# Side-chain recognition between a minibinder and a STAS domain protein

The target was a STAS domain-containing protein from *Succinimonas*: MDITITENDTHTLMAVSGRIDAITSPDLDAKFNEYHENARKKAAKLPVVLDLSQAEYISSAGLRSVLKMAKTCNAEKNRLLICGIQPLVYEVFRISGFVSILTIVNTREDALAML

The starting design was a 65-residue minibinder: SDFELDRRDRELARAMARAMRNAKSWDEAEEDFERFARFLDRYIERLERRERERDRRRRRRRRRR

The predicted pose of the binder on its target:
């Protein structure tokens, strides 16, 4: 699993590739927590775009990490947008009810258009 | 995607989705999620197996052509 964080003037892009499972989700948690702490120190709470276009699998541990991210963003009155979800992963978001509580859009371009 | 799910699993999936949709706070959503996490992992495992089986069948049909 690879994670990239790119910060710019309008948003933070967090791109995840590979499998998000019990083995890899701690790395996702750590990356987001590091970003969040740095953003809090700078008082720069830009919207977060989570790009899952290269994520091929997610387990309940991965979904838990996403839920924690959403909770953290909400507590800081910061937006979390999720984009690019592949069909298999989308089915997991659908049956778990996550599509009802998260902001999910088709593409990165759609997410950026909402900013 | 009901092919390899029994009736109880379908009912659990609907119950999970309803609980998450109806949660009144993010704390409640987390509590609800944890109640269903083991079921969700079993469902995901079955879903992944079905997708692998479909891919193998597609590859066999292409080679026959």
């Amino acid at each position: 699993m690879d994670i990239t964080i790119t910060e710019n003037d309008t948003h933070t892009l967090m791109a995840v590739s590979g499998r998000i499972d019990a083995i890899t989700s701690p790395d996702l948690d750590a990356k987001f927590n590091e970003y969040h702490e740095n953003a809090r120190k700078k008082a720069a709470k830009l919207p977060v775009v989570l790009d899952l276009s290269q994520a091929e699998y997610i387990s309940s541990a991965g979904l838990r990490s996403v839920l924690k991210m959403a909770k953290t963003c909400n507590a800081e009155k910061n937006r979390l947008l999720i984009c690019g979800i592949q069909p298999l992963v989308y089915e997991v978001f659908r049956i778990s009810g996550f599509v009802s509580i998260l902001t999910i859009v088709n593409t990165r371009e759609d997410a950026l258009a909402m900013l | 995607s009901d092919f390899e799910l029994d009736r109880r699993d379908r009912e659990l999936a609907r119950a999970m989705a309803r609980a998450m949709r109806n949660a009144k706070s993010w704390d409640e959503a987390e509590e609800d999620f944890e109640r269903f996490a083991r079921f969700l992992d079993r469902y995901i495992e079955r879903l992944e197996r079905r997708e692998r089986e479909r891919d193998r069948r597609r590859r066999r049909r292409r080679r026959r052509r």

The site on the target was mostly helical. It combined nonpolar residues, including Leu63, Leu67, Leu88, Val92, Ile95 and Phe98, with polar Ser60 and charged Arg19, Arg64, Lys71 and Glu91. The binder met it with two helices, the second supplying most of the contacts.

All structures and effects on binding were computed, and none was tested experimentally. Each variant was made from the best design so far, and its substitutions were carried forward only where stated.

## 1. Met20Glu, Arg21Lys and Phe33Met

Carrying these substitutions, the binder was predicted to interact far more weakly than the starting design. Met20 had rested against target Leu67, Gly97 and Phe98, whereas glutamate reached only Phe98. Position 21 lost target Ser100, and position 33 lost target Arg64. A charge on a nonpolar patch was a plausible cost, although its effect was not isolated.

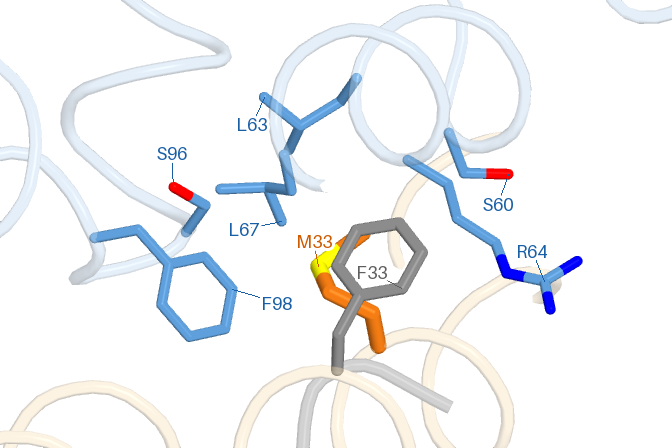
Phe33Met among target Ser60, Leu63, Arg64, Leu67 and Phe98, with the old side chain gray, the new one orange and target residues blue. Only one of the repeated predictions is pictured each time, with dashes for its possible hydrogen bonds; the text goes by what most predictions agree on, which may be fewer bonds.

## 2. Arg21Val and Asp27Met

When these substitutions were made, predicted binding became far worse. Arg21 had touched target Ser100, and Asp27 had formed a salt bridge with target Lys71, which neutral methionine could not reproduce. The variant had no reliable placement, so its new contacts were unknown.

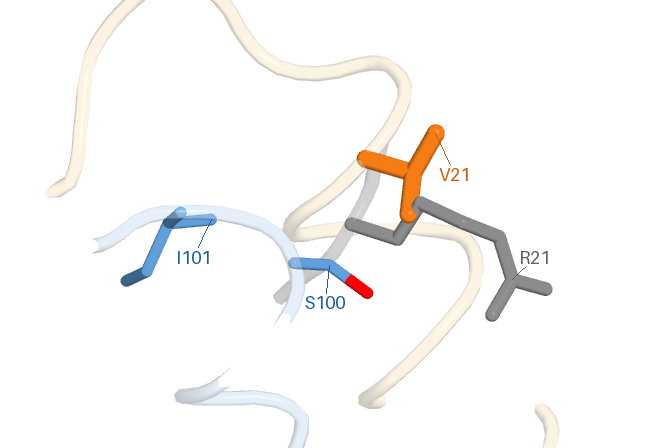
Arg21Val near target Ser100 and Ile101, with the variant superimposed on the earlier pose.

## 3. Trp26Gln and Asp41Tyr

This variant was expected to bind far worse. Trp26 had lain against target Leu67, Ala70, Lys71 and Asn74, while Asp41 had hydrogen-bonded to target Ser60. The binder now sat differently, with Gln26 grazing target Lys77 and Tyr41 meeting target Arg64, Leu67, Lys68 and Lys71. Losing a broad ring and a polar anchor together may have undone the original arrangement.

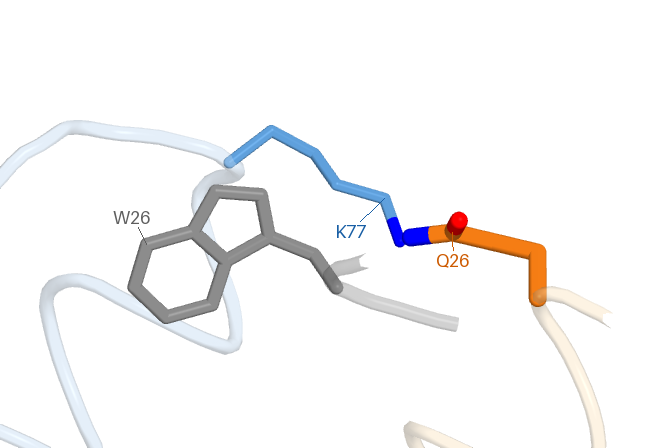
Trp26Gln near target Lys77, with the old binder superimposed on the new pose.

## 4. Trp26Phe and Glu30Trp

With this pair, the modeled interaction was much weaker than that of the starting design. Phe26 kept most of the tryptophan's partners but exchanged target Leu67 for Ile101. Trp30 lay against target Arg64, Leu67 and Lys68, without the glutamate's salt bridge to target Lys71. The added aromatic surface apparently did not repay what was lost.

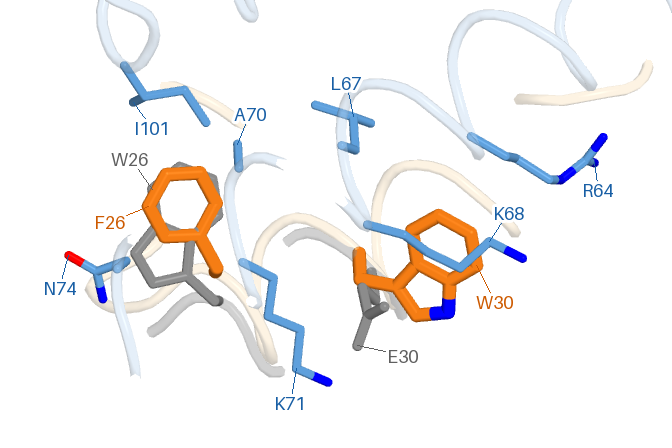
Trp26Phe and Glu30Trp beside target Arg64, Leu67, Lys68, Ala70, Lys71, Asn74 and Ile101.

## 5. Leu40Pro and Ile44Val

Once both substitutions were made, predicted binding fell sharply. Leu40 had contacted target Ser60, Leu63, Ile95 and Ser96, and Ile44 had met target Tyr57, Ser59 and Val92. Neither replacement held a stable contact, and binder Leu47 also disengaged. Proline lacks the backbone hydrogen-bond donor that a helix uses, so it may have distorted this whole stretch.

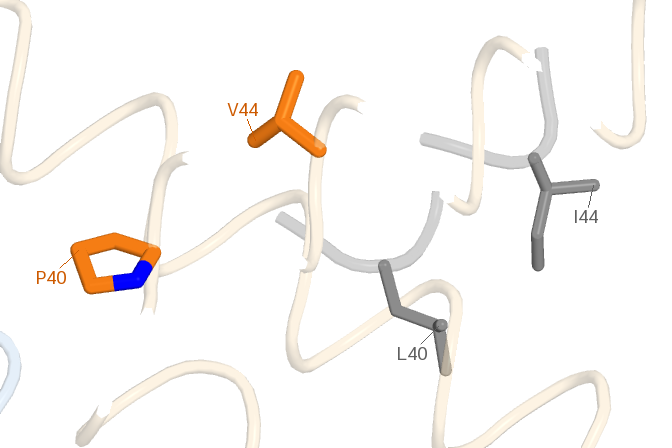
Leu40Pro and Ile44Val, with the old binder overlaid on the new pose.

## 6. Glu4His, Phe33Leu and Ile44Val

This variant was predicted to bind better, and it became the best design so far, with all three substitutions carried forward. Leu33 retained the phenylalanine's contacts with target Ser60, Leu63, Arg64, Leu67 and Phe98, so reaching them required no ring. Val44 kept target Tyr57 and Val92 but lost Ser59, while position 4 had no lasting contact in either form.

Elsewhere, binder Ala29 gained target Leu67, binder Met20 traded target Leu67 for Ile101, and binder Leu40 traded target Ile95 for Val92. Smaller nonpolar side chains may have let the helices settle more comfortably, but no single substitution could be credited.

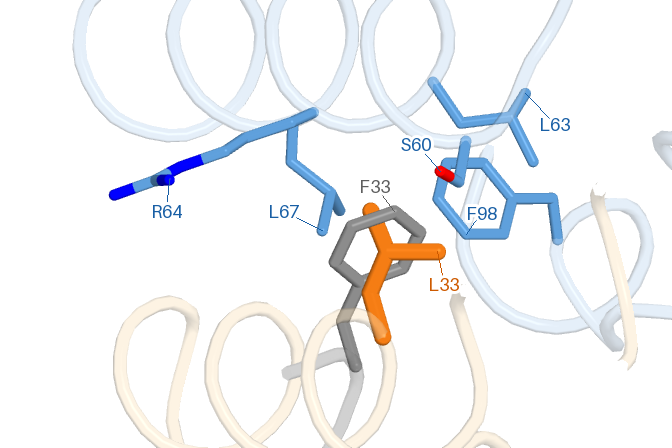
Phe33Leu among target Ser60, Leu63, Arg64, Leu67 and Phe98.

## 7. Met20Ile, Leu40Phe and Arg62Gly

Bearing these substitutions, the binder had a weaker computed interaction than the best design so far. Ile20 added target Ser96 and Phe40 added target Leu63, while position 62 remained unengaged. However, binder Ala13 lost target Ile95, and binder Tyr43 lost target Glu91. Local gains may have come at the expense of the wider fit, and glycine may have destabilized the helix.

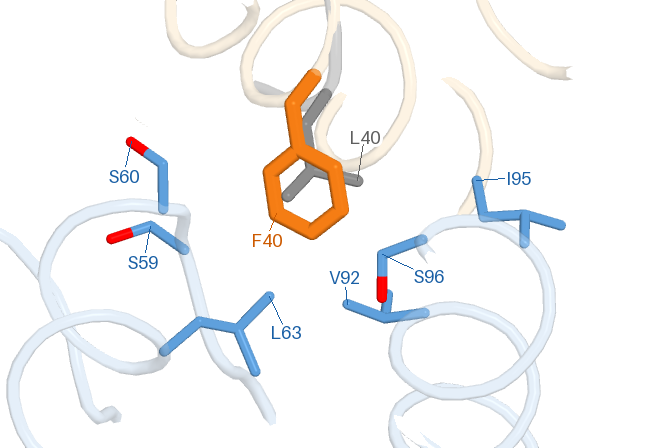
Leu40Phe near target Ser59, Ser60, Leu63, Val92, Ile95 and Ser96.

## 8. Ala13Leu and Glu30Arg

When this pair was introduced, expected binding was far poorer. Ala13 had touched target Ile95, and Glu30 target Leu67. Leucine may have crowded the first contact, and arginine may have been repelled by the basic target residues around the second. Without a dependable model of the complex, both explanations remained tentative.

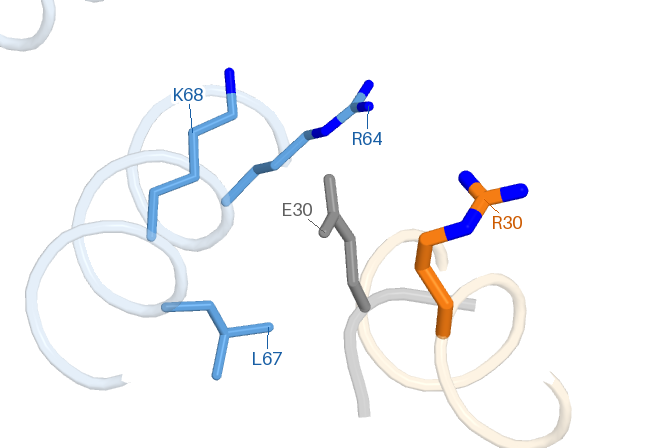
Glu30Arg near target Arg64, Leu67 and Lys68, with the variant overlaid on the earlier pose.

## 9. Ala13Asp and Asp27Glu

This variant bound far worse in the prediction. Asp13 gave up the alanine's contact with target Ile95, a poor partner for a carboxylate. Glu27 preserved the aspartate's charge but only brushed target Lys71, where there had been a salt bridge. Side-chain length therefore seemed to matter to that pairing.

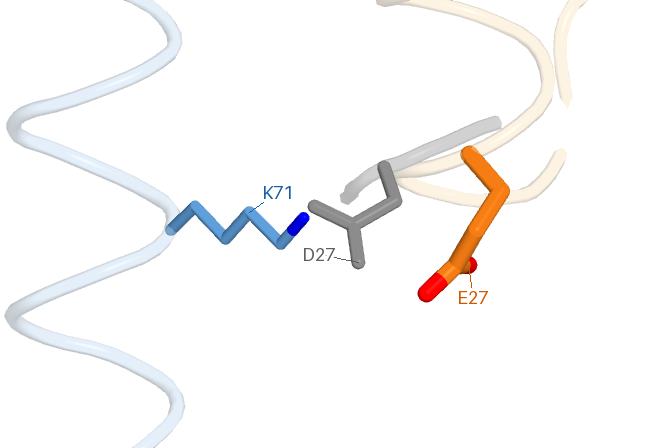
Asp27Glu beside target Lys71.

## 10. Met20Glu and Leu33Trp

Carrying both substitutions, the binder had a far weaker predicted interaction. Met20 and Leu33 had both contacted target Phe98 and its nonpolar surroundings. Charge at the first position or bulk at the second could have spoiled that fit, but the binder's placement was too uncertain to tell.

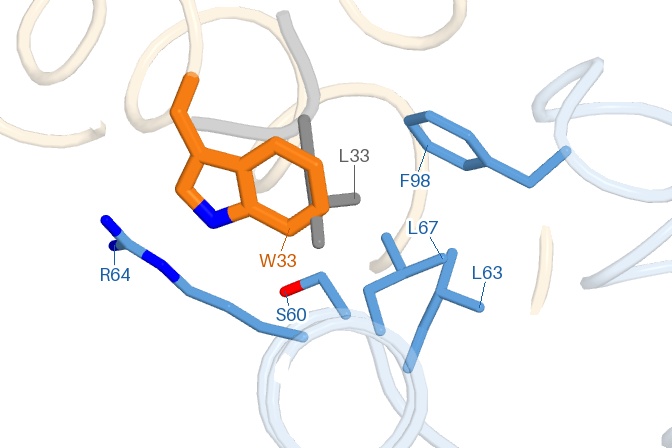
Leu33Trp with target Ser60, Leu63, Arg64, Leu67 and Phe98.

## 11. Glu30His, Glu45Arg and Leu47Ile

With these substitutions made, computed binding dropped steeply. Glu30 had met target Leu67, Glu45 had grazed target Tyr57, and Leu47 had rested on target Leu88 and Glu91. No trustworthy arrangement emerged for the variant, and the old contacts alone did not explain so large a loss.

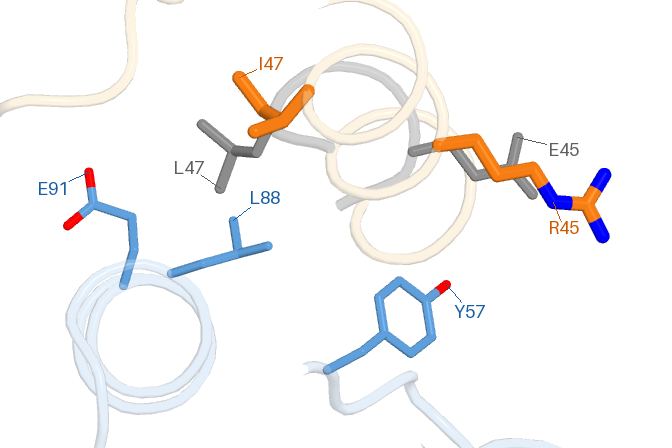
Leu47Ile and Glu45Arg with target Tyr57, Leu88 and Glu91.

## 12. Ala17Leu and Leu40Pro

This variant was predicted to bind much less well. Ala17 had lightly touched target Ile95, Ser96 and Gly97, perhaps leaving little room for leucine. Leu40 had contacted target Ser60, Val92 and Ser96. The new complex could not be modeled confidently, but the result was again consistent with proline disrupting the second helix.

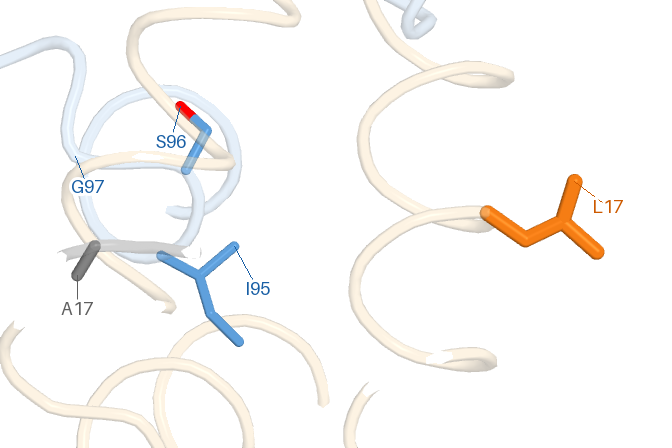
Ala17Leu near target Ile95, Ser96 and Gly97, with the variant placed on the earlier pose.

## 13. Ala29Met, Leu33Lys and Val44Ile

With this combination, the expected interaction was far weaker than that of the best design so far. Ala29 and Leu33 had shared target Leu67, and Val44 had met target Tyr57 and Val92. The new contacts were unresolved. Since the starting design had accommodated Ile44, bulk at 29 or buried charge at 33 seemed the likelier cause.

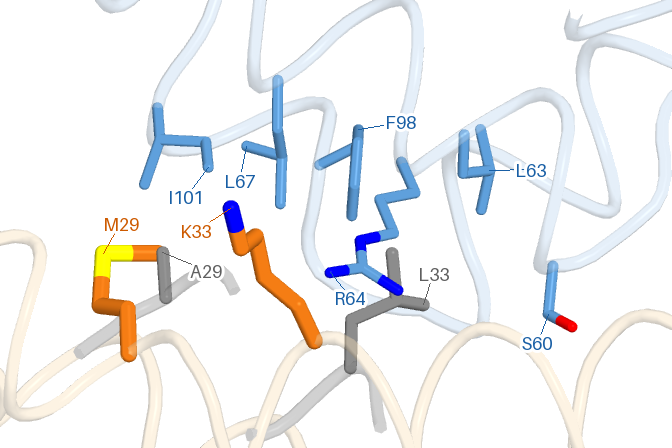
Leu33Lys and Ala29Met near target Leu63, Arg64, Leu67, Phe98 and Ile101, with the variant superimposed on the earlier pose.

## 14. Asp27Asn and Leu47Pro

When these substitutions were made, the binder was predicted to bind far worse. Asn27 replaced the salt bridge to target Lys71 with a hydrogen bond, and Pro47 lost the leucine's contacts with target Leu88 and Glu91. The binder also shifted. Reduced charge attraction and a disturbed helix could both have contributed.

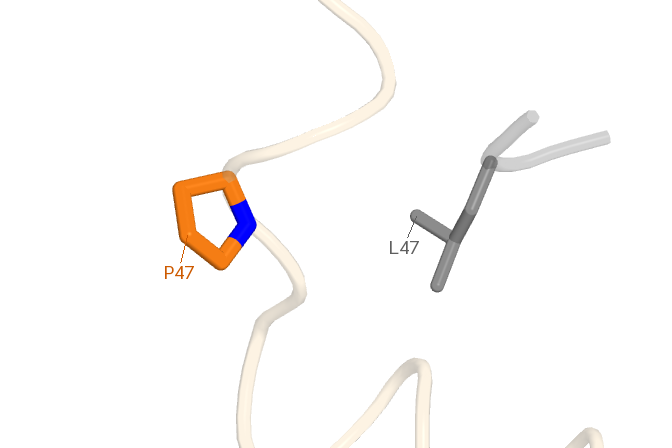
Leu47Pro, with the old binder superimposed on the new pose.

## 15. Glu34Ala, Leu40Val and Tyr43Pro

This variant was computed to bind far more weakly. Ala34 lost a marginal contact with target Arg64, and Val40 kept target Ser60 but not Val92 or Ser96. Pro43 lost the tyrosine's hydrogen bond to target Glu91 and its contact with Ile95. The binder's N-terminal loop reached both residues instead, apparently without compensating for another proline within the helix.

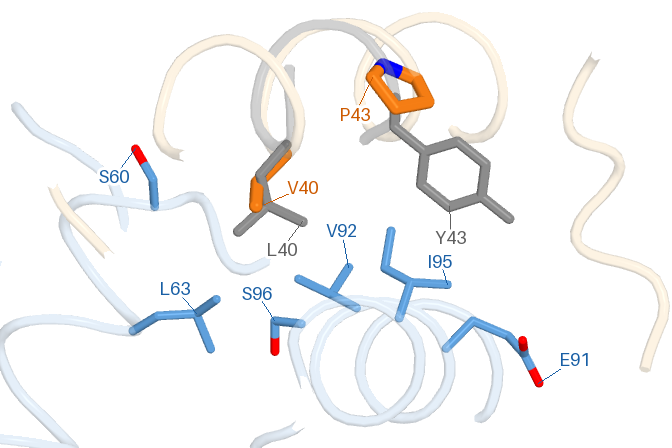
Leu40Val and Tyr43Pro near target Ser60, Leu63, Glu91, Val92, Ile95 and Ser96.

## 16. Phe39Ala and Tyr43Leu

Carrying this pair, the binder had a stronger predicted interaction than the best design so far, and both substitutions were kept. Ala39 gave up only a glancing contact with target Ile95. Leu43 retained the tyrosine's packing against that residue but lost the hydrogen bond to target Glu91, which thus appeared dispensable.

Binder Phe3 gained target Pro87, Leu88 and Glu91, although binder Leu33 and Leu40 lost some contacts. Removing the two rings may have made room for the N-terminal loop, but their separate contributions were unknown.

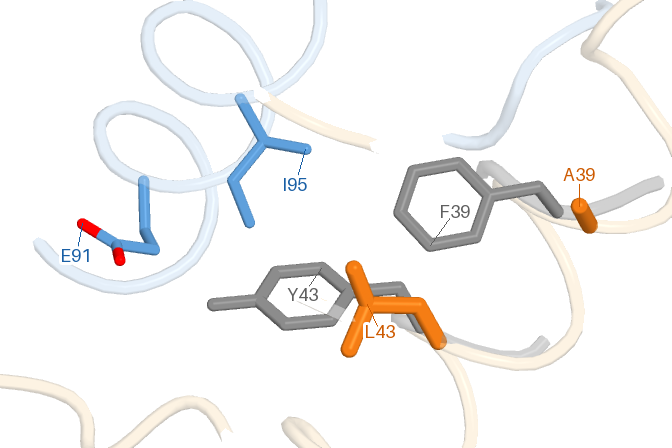
Tyr43Leu and Phe39Ala beside target Glu91 and Ile95.

## 17. Glu34Met, Asp41Glu and Arg52Tyr

Once these substitutions were introduced, predicted binding was far worse. Met34 touched target Arg64 but could not preserve the salt bridge to it. Glu41 kept the hydrogen bonds to target Ser60 and added contact with Ser59. Tyr52 removed a positive charge near target Arg19 without making a stable contact, and binder Ala29 lost target Leu67. The missing salt bridge may have mattered, but the contacts explained the size of the loss only partly.

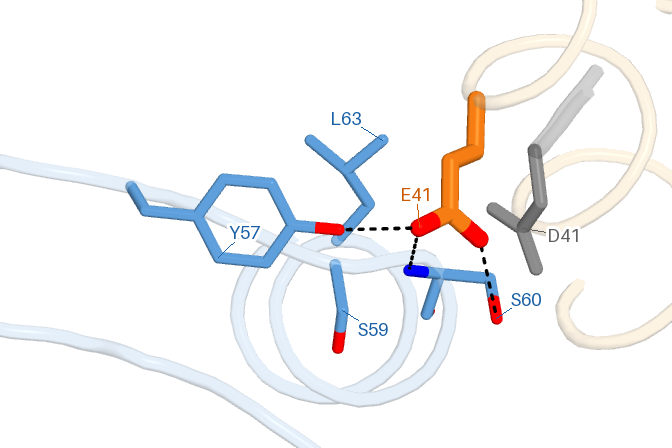
Asp41Glu near target Tyr57, Ser59, Ser60 and Leu63.

## The resulting design

The best design overall was variant 16, which was predicted to bind better than the start and had a confidently modeled interface. It carried Glu4His, Phe33Leu, Phe39Ala, Tyr43Leu and Ile44Val.

Its sequence was: SDFHLDRRDRELARAMARAMRNAKSWDEAEEDLERFARALDRLVERLERRERERDRRRRRRRRRR

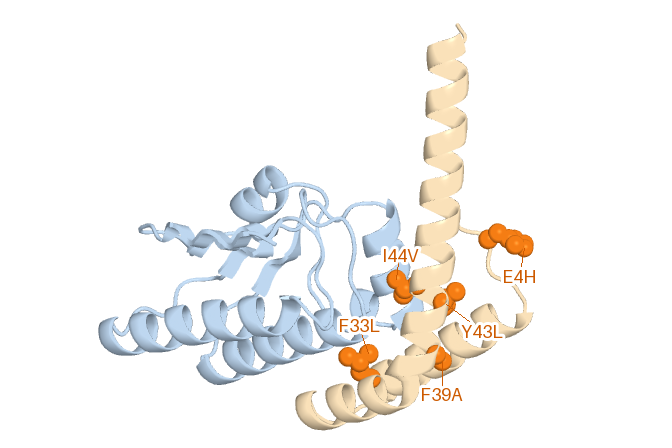
The whole final complex, with the target pale blue, the binder pale orange and side chains that differ from the start shown as orange spheres.

## What the target wanted from a binder

The predictions favored a nonpolar face of mostly moderate side chains. Binder Met20 covered target Phe98 and Ile101, and binder Leu33 covered target Leu63 and Leu67. Binder Leu43, Val44 and Leu47 met target Ile95, Val92 and Leu88, respectively, with binder Leu40 against target Ser60. Aromatic bulk was accommodated at binder Trp26 and Phe3, while alanine remained at 13, 17 and 29.

Around this face, the favored design placed acidic side chains. Binder Asp27 paired with target Lys71, binder Glu30 and Glu34 with target Arg64, and binder Glu48 with target Arg19. Binder Asp41 hydrogen-bonded to target Ser60.

The predictions disfavored variants with proline in the second helix, charge at binder positions 13, 20 or 33, enlarged side chains at the interface alanines, or replacements for Trp26 or the acids at 27, 30, 34 and 41. Because every variant combined substitutions, these preferences remained inferences about individual positions.